The target is a WGR domain-containing protein from Aliarcobacter lanthieri, possibly just one domain of it. The site spans a helix and the neighbouring strands.

Target sequence: MTVVLKKSVNKNERYYNISILANLFGDYIVERIFGNTRYSSPTGHLKSIFTNKKEAYSYLEKILSSKIKKGYKIFSSSIDTNYEHKRNI

Starting nanobody: QVKLEESGGGLVQAGGSLRLSCAASGRTSSIFLLGWFRQTPGKERELVAAIITKDGYTHYADSVKGRFTISRDNAKSTVYLQMNSLKPEDTAVYYCAALDSENMQFYWGPGTQVTVSS

A model of the two together, with the target as the first chain:
């Protein structure tokens, strides 16, 4: 799962990308990549590793809630709304 | 599994109002975020309004602040979007969306068309 959040501050757009995925060891990795769209590189790139799925999801929920309350808006580019969609693209 | 069904879309003149409803059914007790997104052809879905269910915090896109109001009926697991002072730019398919915190899964309704004529 990946969630893209964005916030406009005057002429600048800030982004905050949050993803969760399992690795080959069965750990859950919450990855956060954030910055300002005017630069080619992120301001930060953080990984948090959990051995417990519920702890990873609770952490992700806490971050999402915090960013929403700071005025970030969800842009959901990773959500598949047409799951039956052909995989020819 | 969470199932979402929207209603209340349609055609309206600019300056008019519509009220969208979304009924949530299934396992709704772990929904932590419930709200509305909209999409125009060729663009990504964008947030319109959302409620954090734990504390009732409401959140709006800047483009709809002061015109749209999100509300929730907890007893019926229903969320509403009151859309006032509608503009042609509000024309889109409006999707009800829920984020379930127990599986971190987004659930979407089929969408309802809102068309605002000038």
């Amino acid at each position: 799962m990946t969630v893209v959040l964005k916030k406009s501050v005057n002429k600048n757009e800030r982004y905050y990308n949050i993803s969760i995925l399992a690795n080959l060891f069965g750990d859950y990795i919450v990855e956060r990549i954030f910055g300002n769209t005017r630069y080619s590189s992120p301001t930060g790139h953080l990984k948090s590793i959990f051995t417990n799925k519920k702890e990873a999801y609770s952490y992700l929920e806490k971050i999402l809630s915090s960013k929403i309350k700071k005025g970030y808006k969800i842009f959901s580019s990773s959500i598949d709304t047409n799951y039956e969609h052909k995989r020819n693209i | 599994q969470v199932k979402l069904e929207e209603s209340g879309g349609g055609l309206v003149q600019a300056g008019g109002s519509l009220r969208l409803s979304c009924a949530a059914s299934g396992r709704t007790s772990s929904i932590f975020l419930l709200g509305w997104f909209r999409q125009t052809p060729g663009k990504e879905r964008e947030l319109v309004a959302a409620i954090i269910t734990k504390d009732g915090y409401t959140h709006y896109a800047d483009s709809v602040k002061g015109r749209f109001t999100i509300s929730r009926d907890n007893a019926k697991s229903t969320v509403y979007l009151q859309m006032n002072s509608l503009k042609p730019e509000d024309t889109a398919v409006y999707y009800c969306a829920a984020l379930d915190s127990e599986n971190m899964q987004f659930y979407w309704g089929p969408g309802t068309q809102v068309t605002v004529s000038s």

Numbering runs sequentially along each chain, and every replacement is in the binder. Initially, binder Phe32 in CDR1 lies against target Glu61 and Leu64, CDR2 meets target Ser65, Ile68 and Lys69, and CDR3 reaches from the helix to target Ile79. All structures and outcomes here come from computation, and none was measured in an experiment.

What happens when CDR3 receives Ser101Arg/Met104Phe/Gln105Leu?

Result: The mutant is predicted to be harmless but no better, so the start remains the working design. Arg101 forms a salt bridge with target Glu61, Phe104 adds target Glu61 and Leu64 to methionine's contacts, and Leu105 reaches target Ile79. Binder Trp108 loses target Ser76. Extra contacts need not mean improvement.

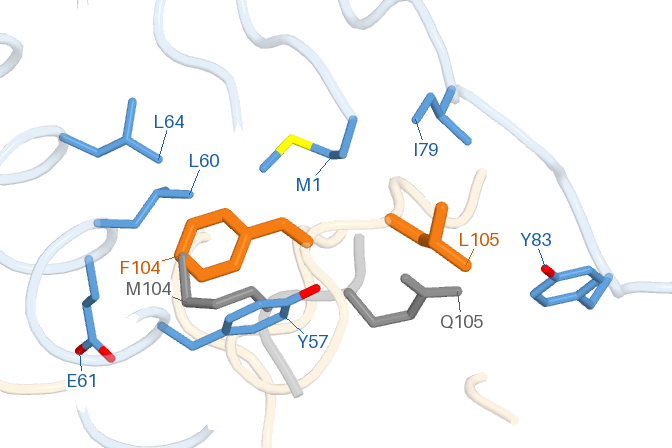
Met104Phe/Gln105Leu near target Tyr57, Leu64 and Ile79, with old side chains gray, new ones orange and target residues blue. Only one of the repeated predictions is pictured each time, with dashes for its possible hydrogen bonds; the discussion ignores those that don't recur across predictions.

How does Ile52Val/Phe106Leu, in CDR2 and CDR3, fare?

Result: It is a large predicted loss. Ile52 originally rests on target Ser65 and Lys69, and Phe106 on target Ile79. Both side chains shrink, perhaps loosening the fit, but no reliable pose emerges.

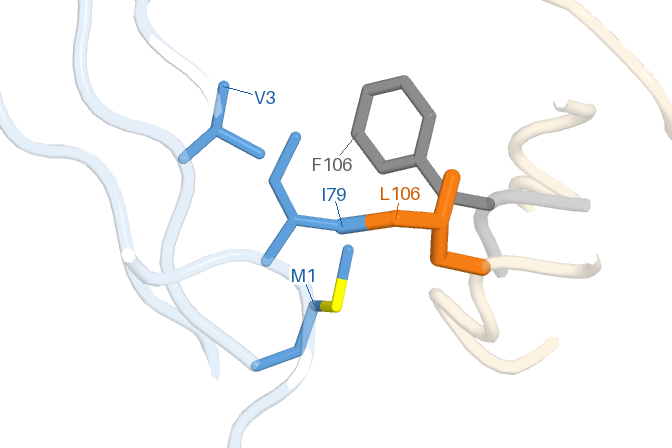
Phe106Leu beside target Met1, Val3 and Ile79.

What about Ile52Leu/Asn103Ser/Met104Phe?

Result: These replacements are predicted to be tolerated, without gain, and are not kept. Leu52 retains target Ser65 but loses Lys69, while Ser103, like asparagine, only grazes target Tyr57. Phe104 adds target Val3 and Leu64, and binder Leu47 leaves target Lys73. Gains and losses may cancel.

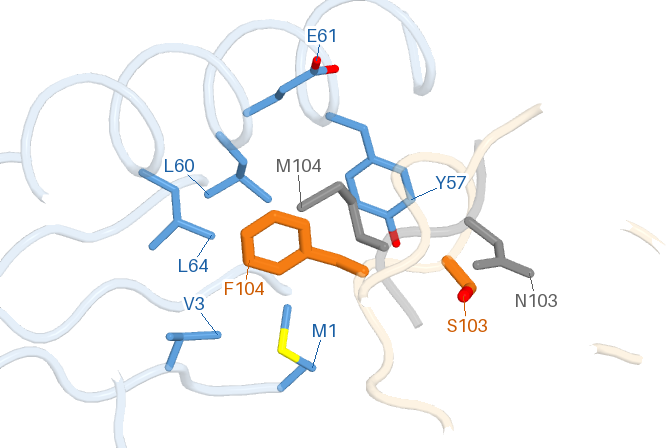
Asn103Ser/Met104Phe among target Val3, Tyr57, Leu60 and Leu64.

And if Tyr57Asp/Met104Phe is tried?

Result: The mutant is less likely to bind, by the model, and its placement is uncertain. Since Phe104 appears in tolerated mutants, suspicion falls on binder Tyr57 in CDR2. Its ring lies along target Lys69, and aspartate's charge may not make up for that surface.

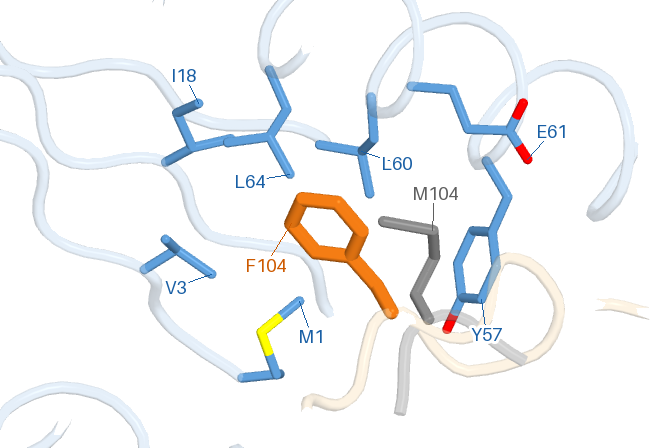
Met104Phe with target Met1, Tyr57, Leu60 and Leu64.

What comes of exchanging aromatic rings in Phe32Tyr/Tyr57Trp?

Result: This is expected to hurt badly, and no dependable complex is modelled. A hydroxyl near target Leu64 or a bulkier ring at target Lys69 could be responsible.

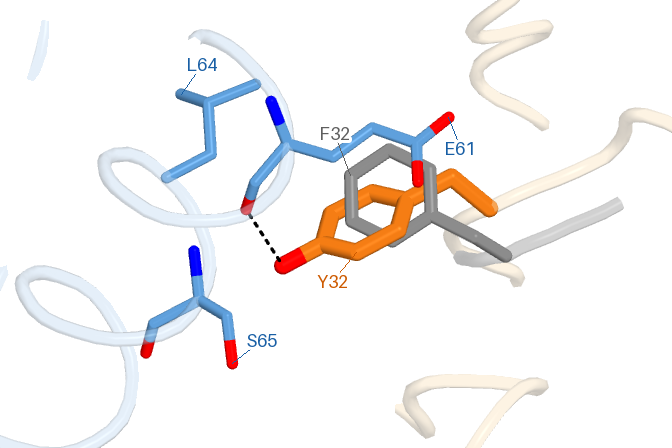
Phe32Tyr against target Glu61, Leu64 and Ser65.

What does Phe106His do alone?

Result: It is predicted to be very damaging, leaving the pose unsettled. Phenylalanine touches target Ile79, and the more polar histidine probably suits that hydrocarbon side chain poorly.

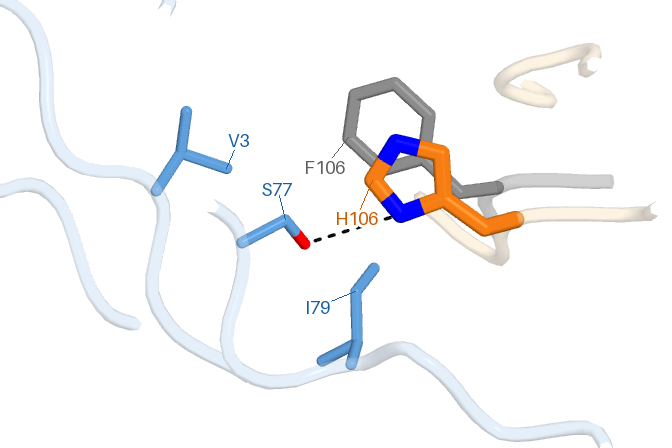
Phe106His near target Val3, Ser77 and Ile79.

How about changing all three CDRs with Phe32Tyr/His59Arg/Leu99Tyr?

Result: A large predicted loss follows. Beforehand, His59 meets target Ile68 and Gly71, Phe32 sits on the helix, and Leu99 brushes target Leu64. Larger side chains may crowd the helix, though there is no trustworthy pose to show it.

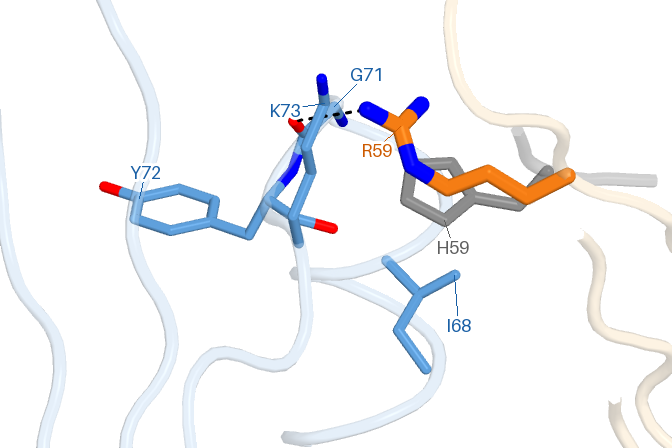
His59Arg beside target Ile68, Gly71, Tyr72 and Lys73.

Where does Leu33Thr/Ser101Tyr/Met104Asn lead?

Result: By the model, binding becomes far less likely, with no clear placement. Leu33 and Ser101 make only marginal contact, whereas Met104 lies against target Met1, Tyr57 and Leu60. A polar amide in that hydrophobic patch is a plausible cause, but it is not isolated.

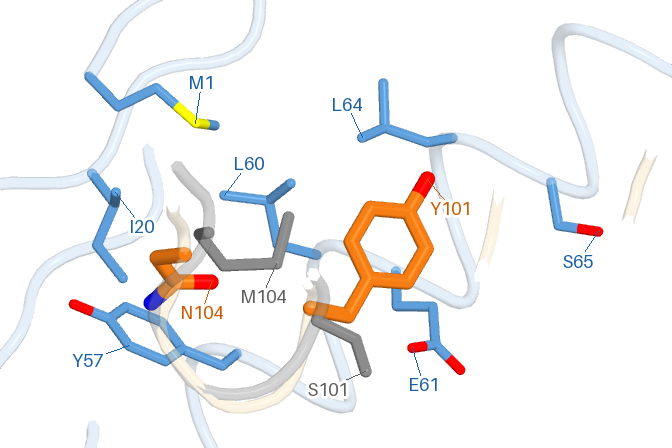
Ser101Tyr/Met104Asn laid onto the earlier design's pose, near target Tyr57, Leu60, Glu61 and Leu64.

What is the effect of Phe106Ala?

Result: It is predicted to be very harmful. The pose becomes doubtful, presumably because a methyl group cannot fill the ring's space beside target Ile79.

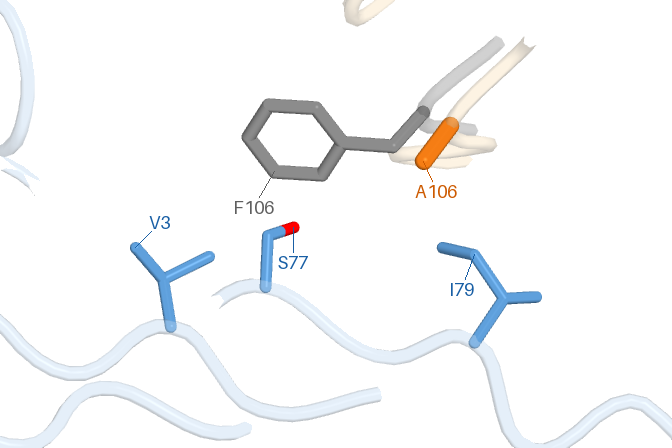
Phe106Ala with target Val3, Ser77 and Ile79.

How does CDR3 respond to Glu102Ser/Phe106Leu?

Result: The pair is a predicted gain and becomes the working design. Ser102 stays peripheral, skimming target Lys53 and Tyr57, and Leu106 meets target Ser77 instead of Ile79. Binder Phe32, Ser101 and Met104 gain helix contacts, while Phe37, His59 and Trp108 lose contacts elsewhere. Leu106 also appeared in the unfavourable Ile52Val mutant, so its company evidently matters, and neither replacement earns sole credit.

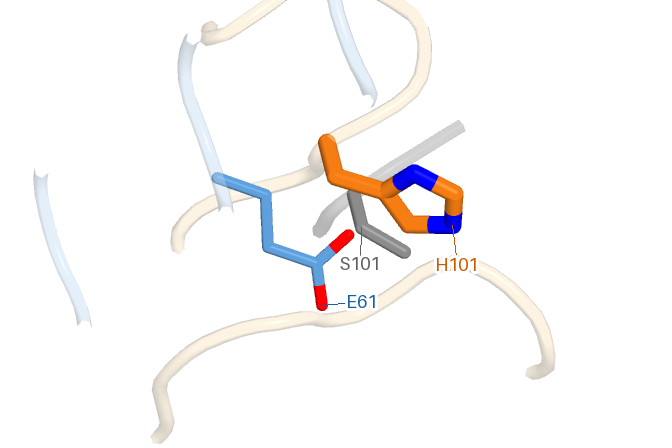
Ser101His beside target Glu61.



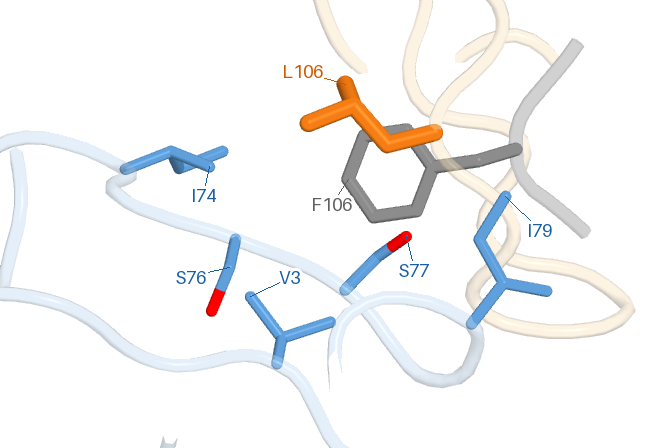
Phe106Leu near target Val3, Ile74, Ser77 and Ile79.

The order here needs one further mutant, tried on the starting design just before that pair: what does Tyr57Ala/Ser101His do?

Result: It is expected to hurt greatly, gives no convincing pose and is not kept. Alanine removes the binder's ring from target Lys69, while histidine adds bulk near target Glu61. Either could contribute.

Returning to the working design with Glu102Ser/Phe106Leu, what does Asn103Asp do?

Result: This replacement is predicted to be helpful and is carried forward. Both side chains scarcely reach target Met1 and Tyr57, although binder Phe37 regains target Ile74. The contacts do not explain why a negative charge is favoured here.

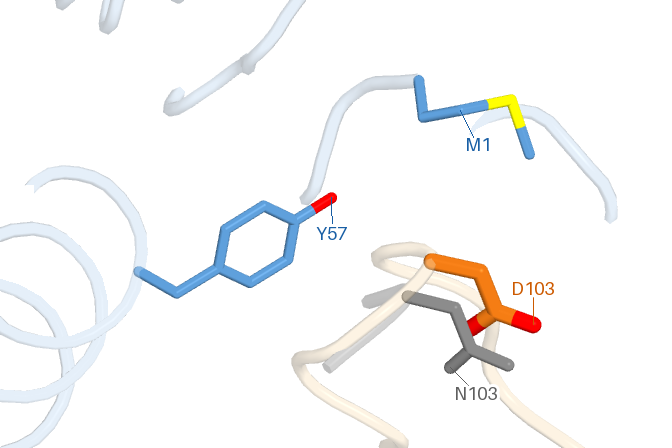
Asn103Asp beside target Met1 and Tyr57.

What follows from Leu99Met/Ser101Arg/Met104Phe?

Result: The mutant is predicted to be advantageous and becomes the working design. Flexible Met99 settles on target Val3 and Ile74, which leucine hardly reached. Arg101 replaces serine's hydrogen bond to target Glu61 with a salt bridge, and Phe104 extends from target Met1 and Leu60 onto Tyr57, Glu61 and Leu64. Binder Gln105 and Leu106 gain hydrogen bonds to target Ser78 and Ser77, though binder Phe37 loses target Ile74. Fuller hydrophobic coverage and charge pairing may both contribute, but the credit belongs to the set.

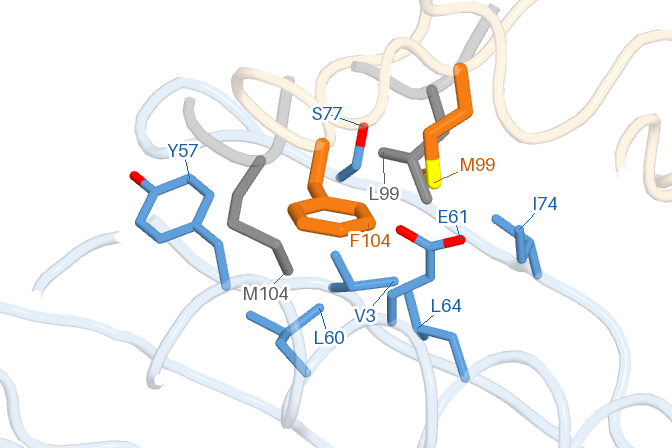
Leu99Met/Met104Phe among target Val3, Tyr57, Leu60, Leu64 and Ile74.

How does Tyr57Phe/Arg101Tyr/Ser102Tyr compare?

Result: It is a large predicted loss, with no secure placement. Binder Tyr57, on target Ile68 and Lys69, loses its hydroxyl, position 101 loses the charge that pairs with target Glu61, and peripheral position 102 grows. Their effects cannot be separated.

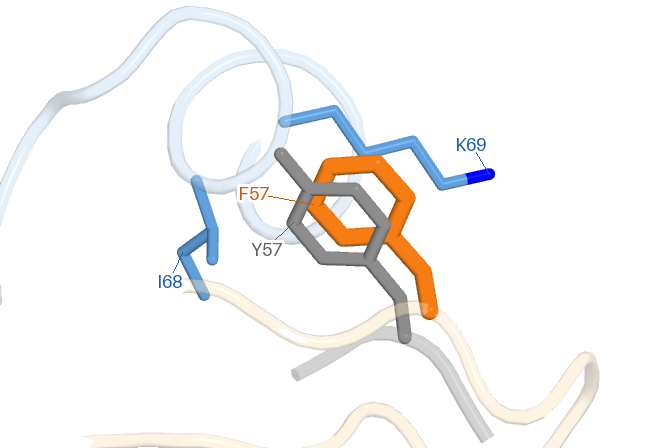
Tyr57Phe against target Ile68 and Lys69.

What about Phe32Arg/Arg101Lys/Ser102Ala?

Result: The model finds this mutant much less likely to bind and cannot place it reliably. Lysine preserves the charge and Ser102 makes little contact, so the likeliest cause is exchanging the ring on target Leu64 and Ile68 for charged arginine.

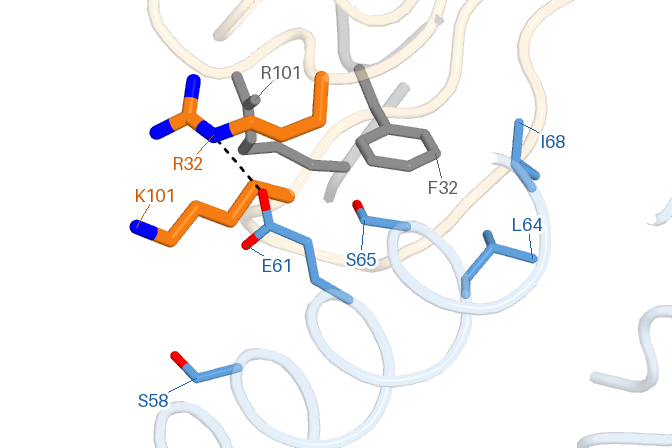
Phe32Arg/Arg101Lys near target Glu61, Leu64, Ser65 and Ile68.

What does His59Lys do in CDR2?

Result: It is predicted to be strongly damaging. Histidine rests on target Ile68, whereas lysine turns to target Gly71 and Lys73. Binder Phe32 also loses target Ile68, and binder Gln105 loses target Ser78. New helix contacts from binder Leu33 and Ile52 apparently do not compensate.

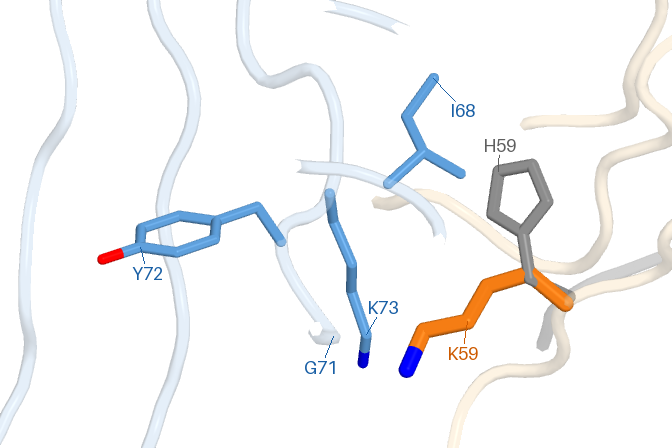
His59Lys with target Ile68, Gly71, Tyr72 and Lys73.

How do the isoleucines of Leu33Ile/Tyr57Ile fare?

Result: They are expected to hurt severely, and the pose is unresolved. Leu33 in CDR1 meets target Ile74, and binder Tyr57 covers target Ile68 and Lys69. Isoleucine is hydrophobic too, so shape probably matters at one or both positions.

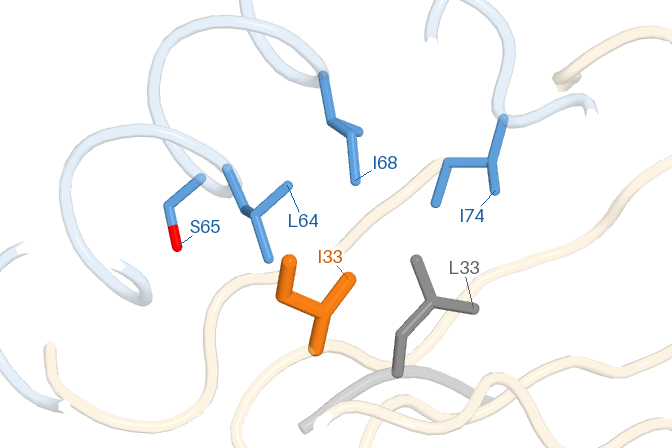
Leu33Ile near target Leu64, Ser65, Ile68 and Ile74.

What happens with Phe104Lys?

Result: The replacement is predicted to be very harmful, leaving no credible pose. Lysine likely brings an unwelcome charge among target Met1, Tyr57, Leu60 and Leu64, despite nearby Glu61.

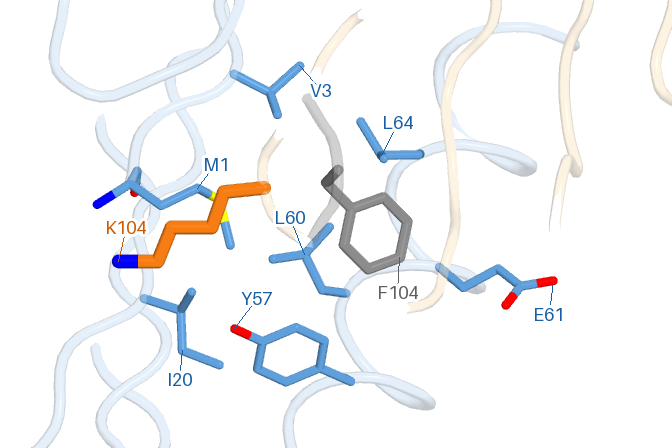
Phe104Lys laid onto the earlier design's pose, among target Met1, Tyr57, Leu60 and Leu64.

The best design carries Leu99Met/Ser101Arg/Glu102Ser/Asn103Asp/Met104Phe/Phe106Leu. It is a large predicted gain over the start, with a confidently modelled interface.

Final sequence: QVKLEESGGGLVQAGGSLRLSCAASGRTSSIFLLGWFRQTPGKERELVAAIITKDGYTHYADSVKGRFTISRDNAKSTVYLQMNSLKPEDTAVYYCAAMDRSDFQLYWGPGTQVTVSS

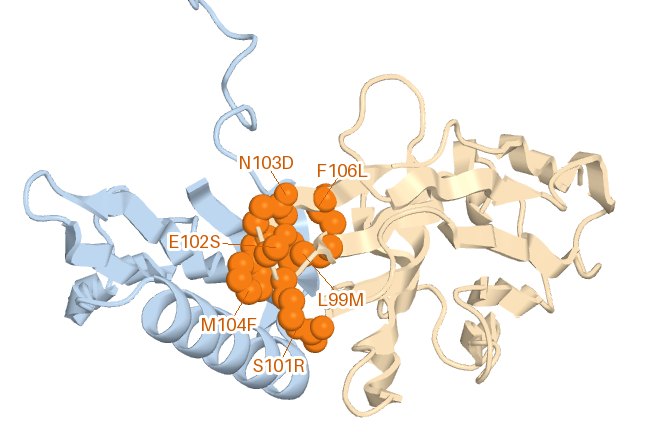
The whole final complex, with the target pale blue, the binder pale orange and side chains that differ from the start as orange spheres.

What does this target want from a binder? The predictions favour hydrophobic cover for its helix and strands: binder Phe32 on target Leu64 and Ile68, Phe104 or methionine around target Leu60, Met99 on target Val3 and Ile74, and leucine or phenylalanine at binder position 106. They also favour keeping binder Tyr57 and His59 by target Ile68, with Ser102 and Asp103 at the rim. The best model pairs binder Arg101 with target Glu61 and binder Asp55 with target Lys69.

The clearest things to avoid in the binder, by these predictions, are lysine at 59 or 104 and histidine or alanine at 106. Replacing binder Phe32, Leu33 or Tyr57 also looks risky, though that evidence comes only from combined replacements.